Side-chain changes in an antibody Fv designed against a STAS/SEC14 domain-containing protein

The target was a bacterial STAS/SEC14 domain-containing protein: MLTVKRIGENRLDIALQGKLDAMQMRTALDELVMQSAGIEHGLMLYDIVSFHLPSLSAIGVELSRLPAMLKLVKQFDRVAVLTDKQWIKTVSELEGALFPGLTIKAFERHQQDQAEAWLVG

The starting antibody Fv, numbered sequentially along each chain, was: VH: EVQLVESGGGLVQPGRSLRLSCTASGFTFSESFMSWVRQAPGKGLEWVAEILNIFFGGHTEYAESVKGRFTISRDDSKSIVYLQMNSLRTEDTALYYCTRVNIFGDDDEDYYSDAMDVWGKGTTVTVSS VL: DIQMTQSPSSVSASVGDRVTITCRASQSINNYLNWYQQKPGKAPKLLIYAASSLQSGVPSRFSGSGSGTDFTLTISSLQPEDFASYFCQQDLGYSLTFGGGTKVEME

Predicted complex (target, then binder):
Amino acid sequence: MLTVKRIGENRLDIALQGKLDAMQMRTALDELVMQSAGIEHGLMLYDIVSFHLPSLSAIGVELSRLPAMLKLVKQFDRVAVLTDKQWIKTVSELEGALFPGLTIKAFERHQQDQAEAWLVG
Amino acid sequence: EVQLVESGGGLVQPGRSLRLSCTASGFTFSESFMSWVRQAPGKGLEWVAEILNIFFGGHTEYAESVKGRFTISRDDSKSIVYLQMNSLRTEDTALYYCTRVNIFGDDDEDYYSDAMDVWGKGTTVTVSS
Amino acid sequence: DIQMTQSPSSVSASVGDRVTITCRASQSINNYLNWYQQKPGKAPKLLIYAASSLQSGVPSRFSGSGSGTDFTLTISSLQPEDFASYFCQQDLGYSLTFGGGTKVEME
């Protein structure tokens, strides 16, 4: 399940726990777009509580939303990712390097206070 | 039936190169992470390399003992993972296993595990003068 | 790299015995630990993931416990097919390092 919570004018808090099937992916991505409405210079805290490899059907939904996701990326300046897994840290930070104006930085899940401090700068 | 079949092992001299192949069947290969694990004669298991799926960029990681000499790669259209082994040394002598790495967890768990749930039978590499 | 230390390196046991194998990590790995069984001449097989979760098809006489740095695999009543080597493996870091293994042999 992916939960999305808007915090004031320009921040989203997101948590991923468990597996996302195609229907759950649709709901989550649509909620993400809705909750991002009007955000400029956004900040995101993304907590990866647990993770499962997505099915091809769930990936298909993600790809169908790609134009909206690329537009959404431009609304945010910083994403802090909370994860203990080293491969997730690496993939997340490399993804951020693909988008000018966006920085993704990974922190361990117990380091939420450091992630919060970094987001606000 | 889920299967991994390794090939390409053999006897080679130090400093030479060898390429291992692993053919996968019975599962959706493109969704999986893949790895190589080796076992020297009479010794324990040593992880060698891992490759993520294409949706996570196909990123690779290597054991320090092989970094710069070995390259893991995949061909999702053929369901094959490769291990290119360059500058081979006698200490690379081992049985090389291909493995599928899967992520296990429950919807309610705060933790999850990257575990090797499918193993091939292995292919033997002997590096000797 | 995260170092994994197993003990004992071998144990002699009889059918029906309770066997305990330990694994220690060089740093906290929370629950990111797996256990594998390897019978002579065969490929390893996943037994336990996430420290304590039993893989499908694994008999309930196998159990895993621990978190942080100290982990235990227990076989409650050893069966003839359980004479094998057992390996722990961490999956927190970049490297998926294994312990040195424990061989369970017939007395």

All structures and binding outcomes described here were predicted by computation rather than measured.

The first mutant combined heavy F33L and E109Q. Heavy Phe33 had rested against target Leu53 and Trp87, while heavy Glu109 only grazed target Gln17 and Ser50. Predicted binding was greatly reduced, and the complex could not be modelled reliably. Leucine may have covered the hydrophobic pair less well than the ring, although the two changes were not separated.

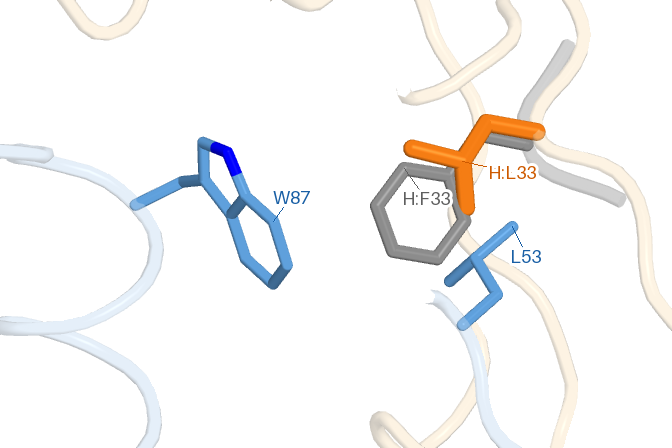
Heavy F33L beside target Leu53 and Trp87, with the old side chain in gray, the new one in orange and target residues in blue. Each close-up shows one of several predicted models, with close polar atoms joined by dashes; some don't hold up in repeat predictions, and the text doesn't count them.

Heavy F33Y was next paired with light Y94G, which removed a tyrosine that lay against target Gln86 and hydrogen-bonded to it. Predicted affinity was far lower than for the starting design, and no dependable binding mode emerged. A hydroxyl added near target Leu53 and Trp87, or a more flexible light-chain loop, could have been responsible.

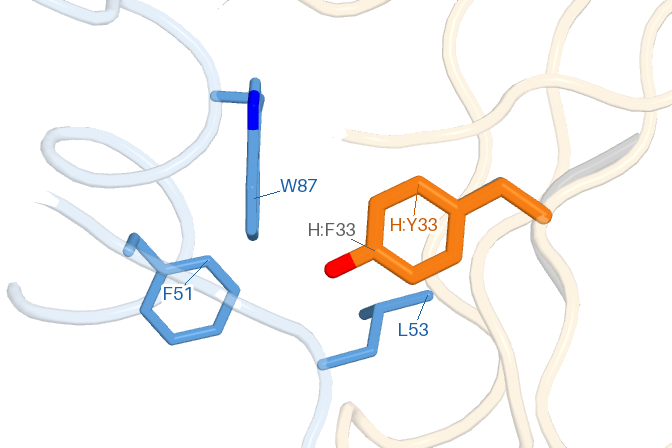
Heavy F33Y with target Phe51, Leu53 and Trp87.

Another mutant carried heavy N102Q and Y112H. Heavy Asn102 had scarcely reached target Leu53, whereas heavy Tyr112 contacted target Ser50, Phe51, Lys85 and Ile88. The pair sharply reduced predicted binding and left the antibody's placement uncertain. The smaller, more polar histidine may have been unable to span the surface that tyrosine covered.

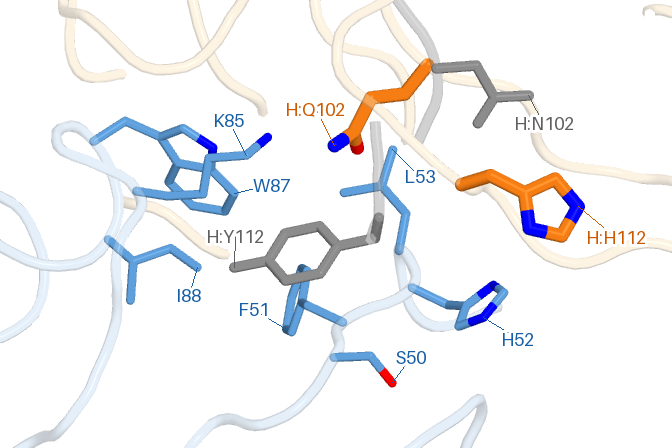
Heavy Y112H and N102Q, overlaid on the earlier design's pose, near target Ser50, Phe51, Leu53, Lys85 and Ile88.

Heavy I103T altered a residue touching target Phe51, Leu53 and Trp87, and the accompanying light Y94F removed the hydroxyl from the tyrosine at target Gln86. Predicted affinity was much lower. Without a trustworthy model of the complex, the contacts could not explain the loss or assign it to either change.

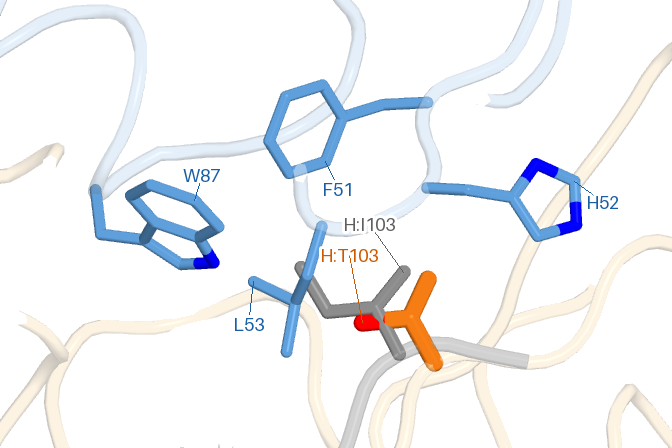
Heavy I103T among target Phe51, His52, Leu53 and Trp87.

Heavy N53R and F55M were then made together. Heavy Asn53 had brushed target Leu53, and heavy Phe55 had lain against the target's helical residues Leu56 and Ile59. Predicted binding was strongly reduced, with no convincing arrangement of the partners, so the starting design remained the best design so far. Losing the ring and placing a long, charged arginine near a nonpolar surface were both plausible causes.

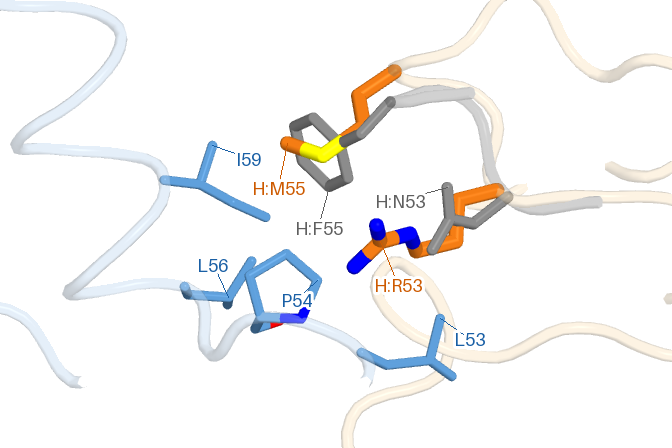
Heavy F55M and N53R, overlaid on the earlier design's pose, with target Leu53, Pro54, Leu56 and Ile59.

The single change heavy S30I replaced a CDR-H1 serine that made only glancing contact with target Leu56. Predicted binding improved, and this mutant became the best design so far. Heavy Ile30 settled against the leucine, suggesting that a larger, nonpolar side chain buried hydrophobic surface that serine had left exposed.

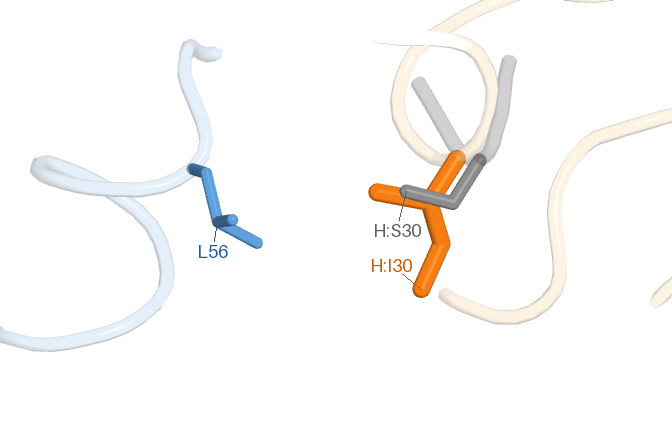
Heavy S30I next to target Leu56.

On this background, heavy I30M changed the new partner of target Leu56, and light Y32W enlarged a ring that lay along target Asp84 and Lys85. The mutant had far lower predicted affinity and could not be placed reliably on the target. Tryptophan may have crowded the target loop, or flexible methionine may have fitted less snugly than isoleucine.

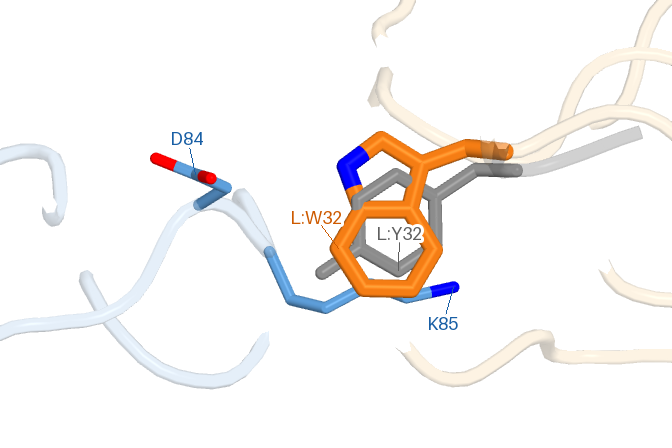
Light Y32W beside target Asp84 and Lys85.

Heavy F33M, made alone, replaced the ring that met target Leu53 and Trp87. Predicted binding was greatly reduced. Methionine still reached both residues, while heavy Phe56 gained contact with target Leu53 and lost it with Pro54. Since the leucine and tyrosine mutants had also fared poorly, the site probably favored the flat, wholly nonpolar ring of phenylalanine.

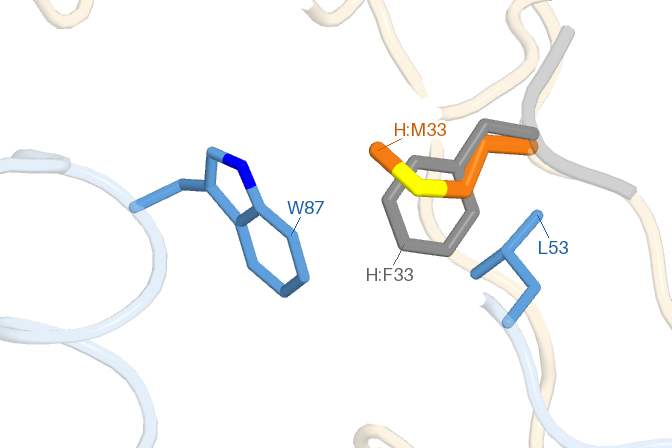
Heavy F33M with target Leu53 and Trp87.

Heavy F56A shortened a CDR-H2 side chain that had nestled among target Phe51, Pro54, Trp87 and Val91. The result was a much lower predicted affinity and no well-defined complex. A methyl group presumably could not fill the hydrophobic space between the target's loop and helix.

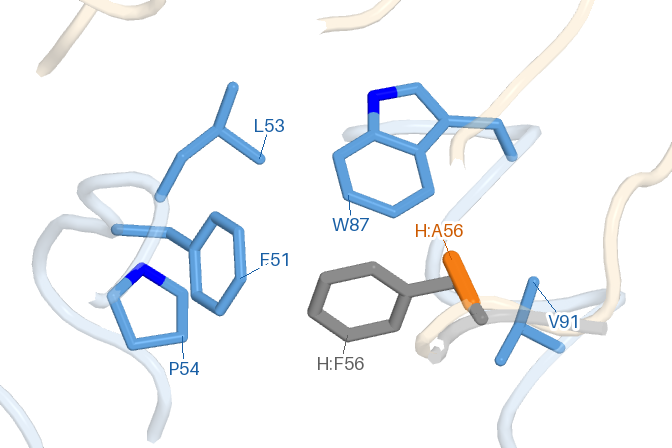
Heavy F56A amid target Phe51, Leu53, Pro54, Trp87 and Val91.

The next mutant joined heavy G105N to light Y94K. In the best design so far, heavy Gly105 only skimmed target His52, and light Tyr94 touched and hydrogen-bonded to target Gln86 and Thr90. Predicted affinity was higher, and both changes were carried forward. Heavy Asn105 lay against target His52, forming hydrogen bonds to it and to the backbone of target Phe51. Light Lys94 stayed in touch with target Gln86 but lacked the tyrosine's hydrogen bonds. Elsewhere, heavy His59 reached target Thr90 and heavy Glu109 engaged target Gln17 and Ser50, while heavy Asp110 left target Val49. The added polar contacts of CDR-H3 may have explained the gain, but neither change was tested alone.

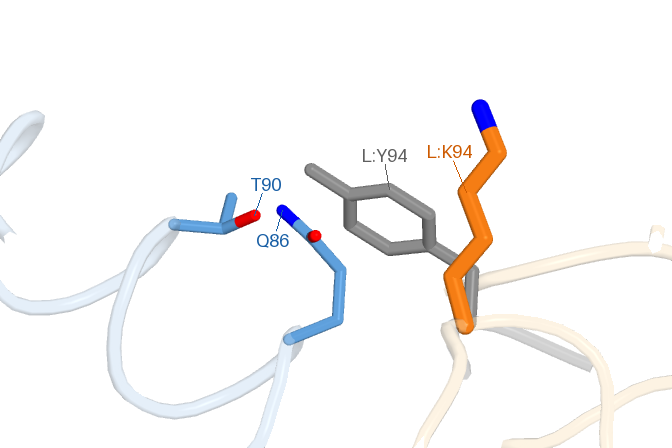
Light Y94K near target Gln86 and Thr90.

Light N31K placed a positive charge at a CDR-L1 position that had no persistent contact with the target. Predicted binding was essentially unchanged, and the change was not kept. The lysine likewise found no lasting partner, which probably explained its lack of effect.

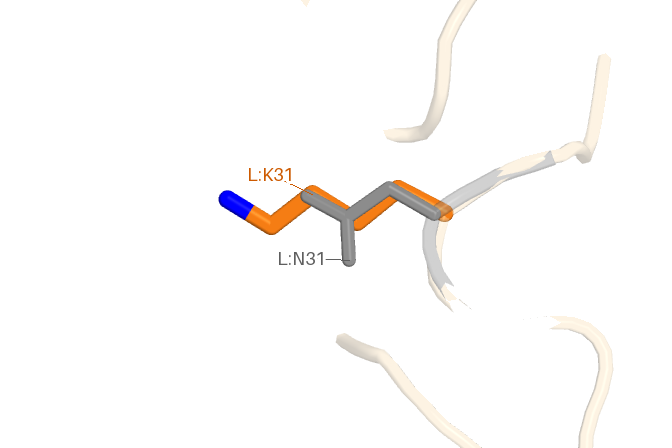
Light N31K, with no target residue close enough to be drawn.

Heavy F56S and D114I came next. The first removed the ring lying among target Phe51, Pro54, Trp87 and Val91, and the second removed a salt bridge to target Lys85 and a hydrogen bond to Trp87. Together they severely reduced predicted binding, leaving no credible docked structure. Either could have been harmful, since one put a small polar group in a hydrophobic site and the other put a hydrocarbon opposite a charge.

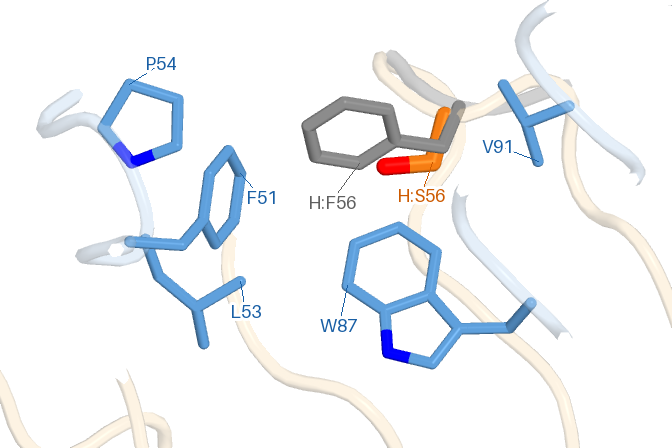
Heavy F56S, overlaid on the earlier design's pose, with target Phe51, Pro54, Trp87 and Val91.

Heavy I30F was combined with light L92Y. Heavy Ile30 had contacted target Leu56, while light Leu92 had leaned on target Asp84 and shared a backbone hydrogen bond with target Gln86. Predicted affinity was far lower. Heavy Phe30 still met target Leu56, but neighboring heavy Glu31 lost its contact with target Ser55 and its hydrogen bond to the Leu56 backbone. Light Tyr92 remained against target Asp84 and hydrogen-bonded to target Glu108, but lost the bond to Gln86. Heavy Ile103 also regained contact with target Trp87. One or both of the bulkier rings may have displaced hydrogen bonds to the target backbone that mattered more than the new contacts.

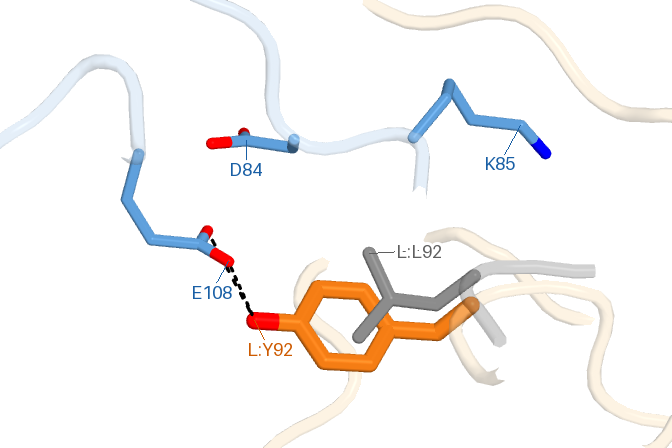
Light L92Y with target Asp84, Lys85 and Glu108.

Light L92D changed the same neighbor of target Asp84 and Gln86, this time alongside heavy V101M, at a position in marginal contact with target Leu53. Predicted binding was heavily reduced, and the binding geometry was unresolved. Repulsion between the new aspartate and target Asp84 was a reasonable explanation, though the longer methionine could have contributed.

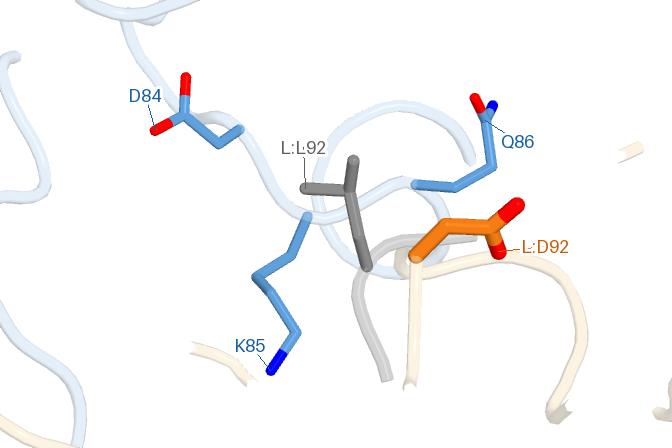
Light L92D, overlaid on the earlier design's pose, near target Asp84, Lys85 and Gln86.

Heavy N105F replaced the asparagine that hydrogen-bonded to target His52 and the Phe51 backbone. This change alone gave a much lower predicted affinity, with no reliable structure for the complex. A phenylalanine side chain could not form those bonds and was probably too large to sit so close to the target loop.

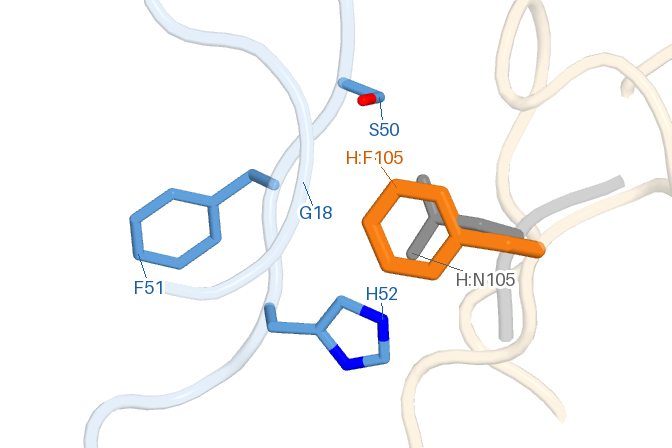
Heavy N105F beside target Gly18, Ser50, Phe51 and His52.

Heavy I103S was then paired with heavy N105G, which restored the original glycine. Heavy Ile103 had been touching target Phe51 and Leu53, and heavy Asn105 had been bonded to target Phe51 and His52. Predicted binding improved, making this the best design so far. Heavy Ser103 kept the isoleucine's contacts and added a backbone-to-backbone hydrogen bond with target Leu53, and heavy Phe104 formed a similar bond with target Phe51. The backbone of heavy Gly105 bonded to target His52, and heavy Glu109 gained contact with target Gly18 and His52, although heavy His59 lost target Thr90. The smaller side chains may jointly have let CDR-H3 approach closely enough to pair with the target's main chain. The earlier threonine at heavy position 103 had come with a different partner change and background, so the two results were not directly comparable.

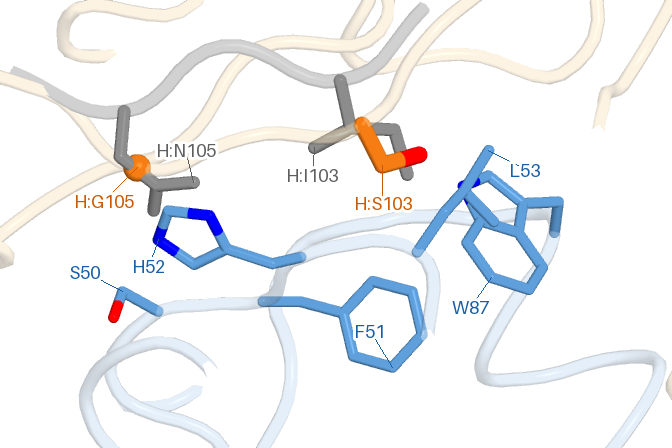
Heavy I103S and N105G with target Ser50, Phe51, His52, Leu53 and Trp87.

Heavy L52V and E109T were introduced into that design. Heavy Leu52 had rested on target Trp87, while heavy Glu109 had contacted target Gln17, Gly18 and His52 and hydrogen-bonded to Gln17, Ser50 and His52. Predicted affinity was far lower, and the antibody's position became uncertain. Both replacements were shorter, and either may have failed to reach its partners.

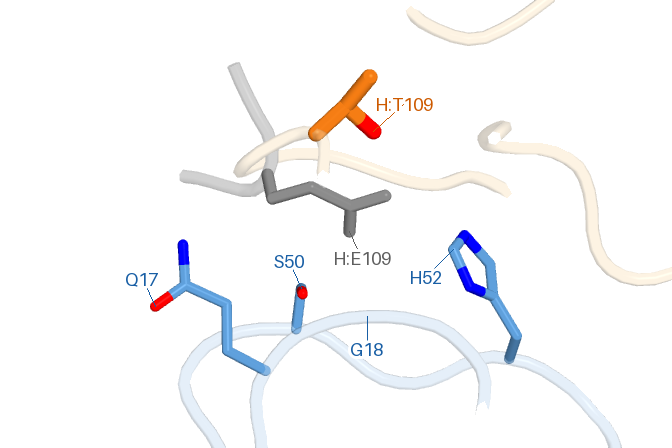
Heavy E109T near target Gln17, Gly18, Ser50 and His52.

The best design overall carried heavy S30I, heavy I103S and light Y94K, and its predicted binding was greatly improved over the start, with a confidently modelled interface. Its sequence was: VH: EVQLVESGGGLVQPGRSLRLSCTASGFTFIESFMSWVRQAPGKGLEWVAEILNIFFGGHTEYAESVKGRFTISRDDSKSIVYLQMNSLRTEDTALYYCTRVNSFGDDDEDYYSDAMDVWGKGTTVTVSS VL: DIQMTQSPSSVSASVGDRVTITCRASQSINNYLNWYQQKPGKAPKLLIYAASSLQSGVPSRFSGSGSGTDFTLTISSLQPEDFASYFCQQDLGKSLTFGGGTKVEME

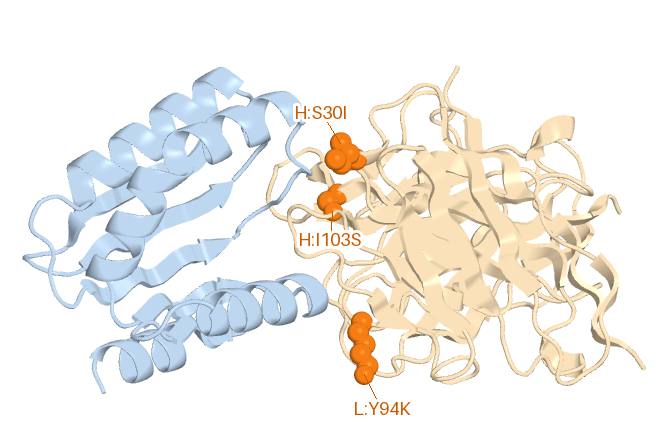
The whole final complex, with the target in pale blue, the binder in pale orange and the side chains that differ from the start as orange spheres.

Taken together, the predictions favored a binder that covered target Phe51, Leu53, Trp87 and Val91 with well-fitting nonpolar side chains. Heavy Phe33 and Phe56 had the clearest support from single changes, with heavy Leu52 and Tyr112 contacting the same region. At target Leu56, isoleucine was preferred to serine at heavy position 30, alongside heavy Phe55 and the hydrogen bond from heavy Glu31. Along target Phe51 to Leu53, the favored combination was serine at heavy 103 and glycine at heavy 105, with backbone pairing and polar contacts from heavy Glu109. Asparagine was also accommodated at heavy 105.

Around target Asp84 to Gln86, the favored design offered heavy Asp114 and light Asp91 to target Lys85, and light Asn30, Tyr32 and Leu92 to target Asp84. Light Lys94 touched target Gln86, though its own contribution was never isolated. The predictions argued most directly against removing the rings at heavy 33 and 56 or placing a bulky ring at heavy 105. Less certainly, because the changes came in pairs, they disfavored larger rings at heavy 30 and light 32 and 92, an acid facing target Asp84, and the loss of an acid facing target Lys85.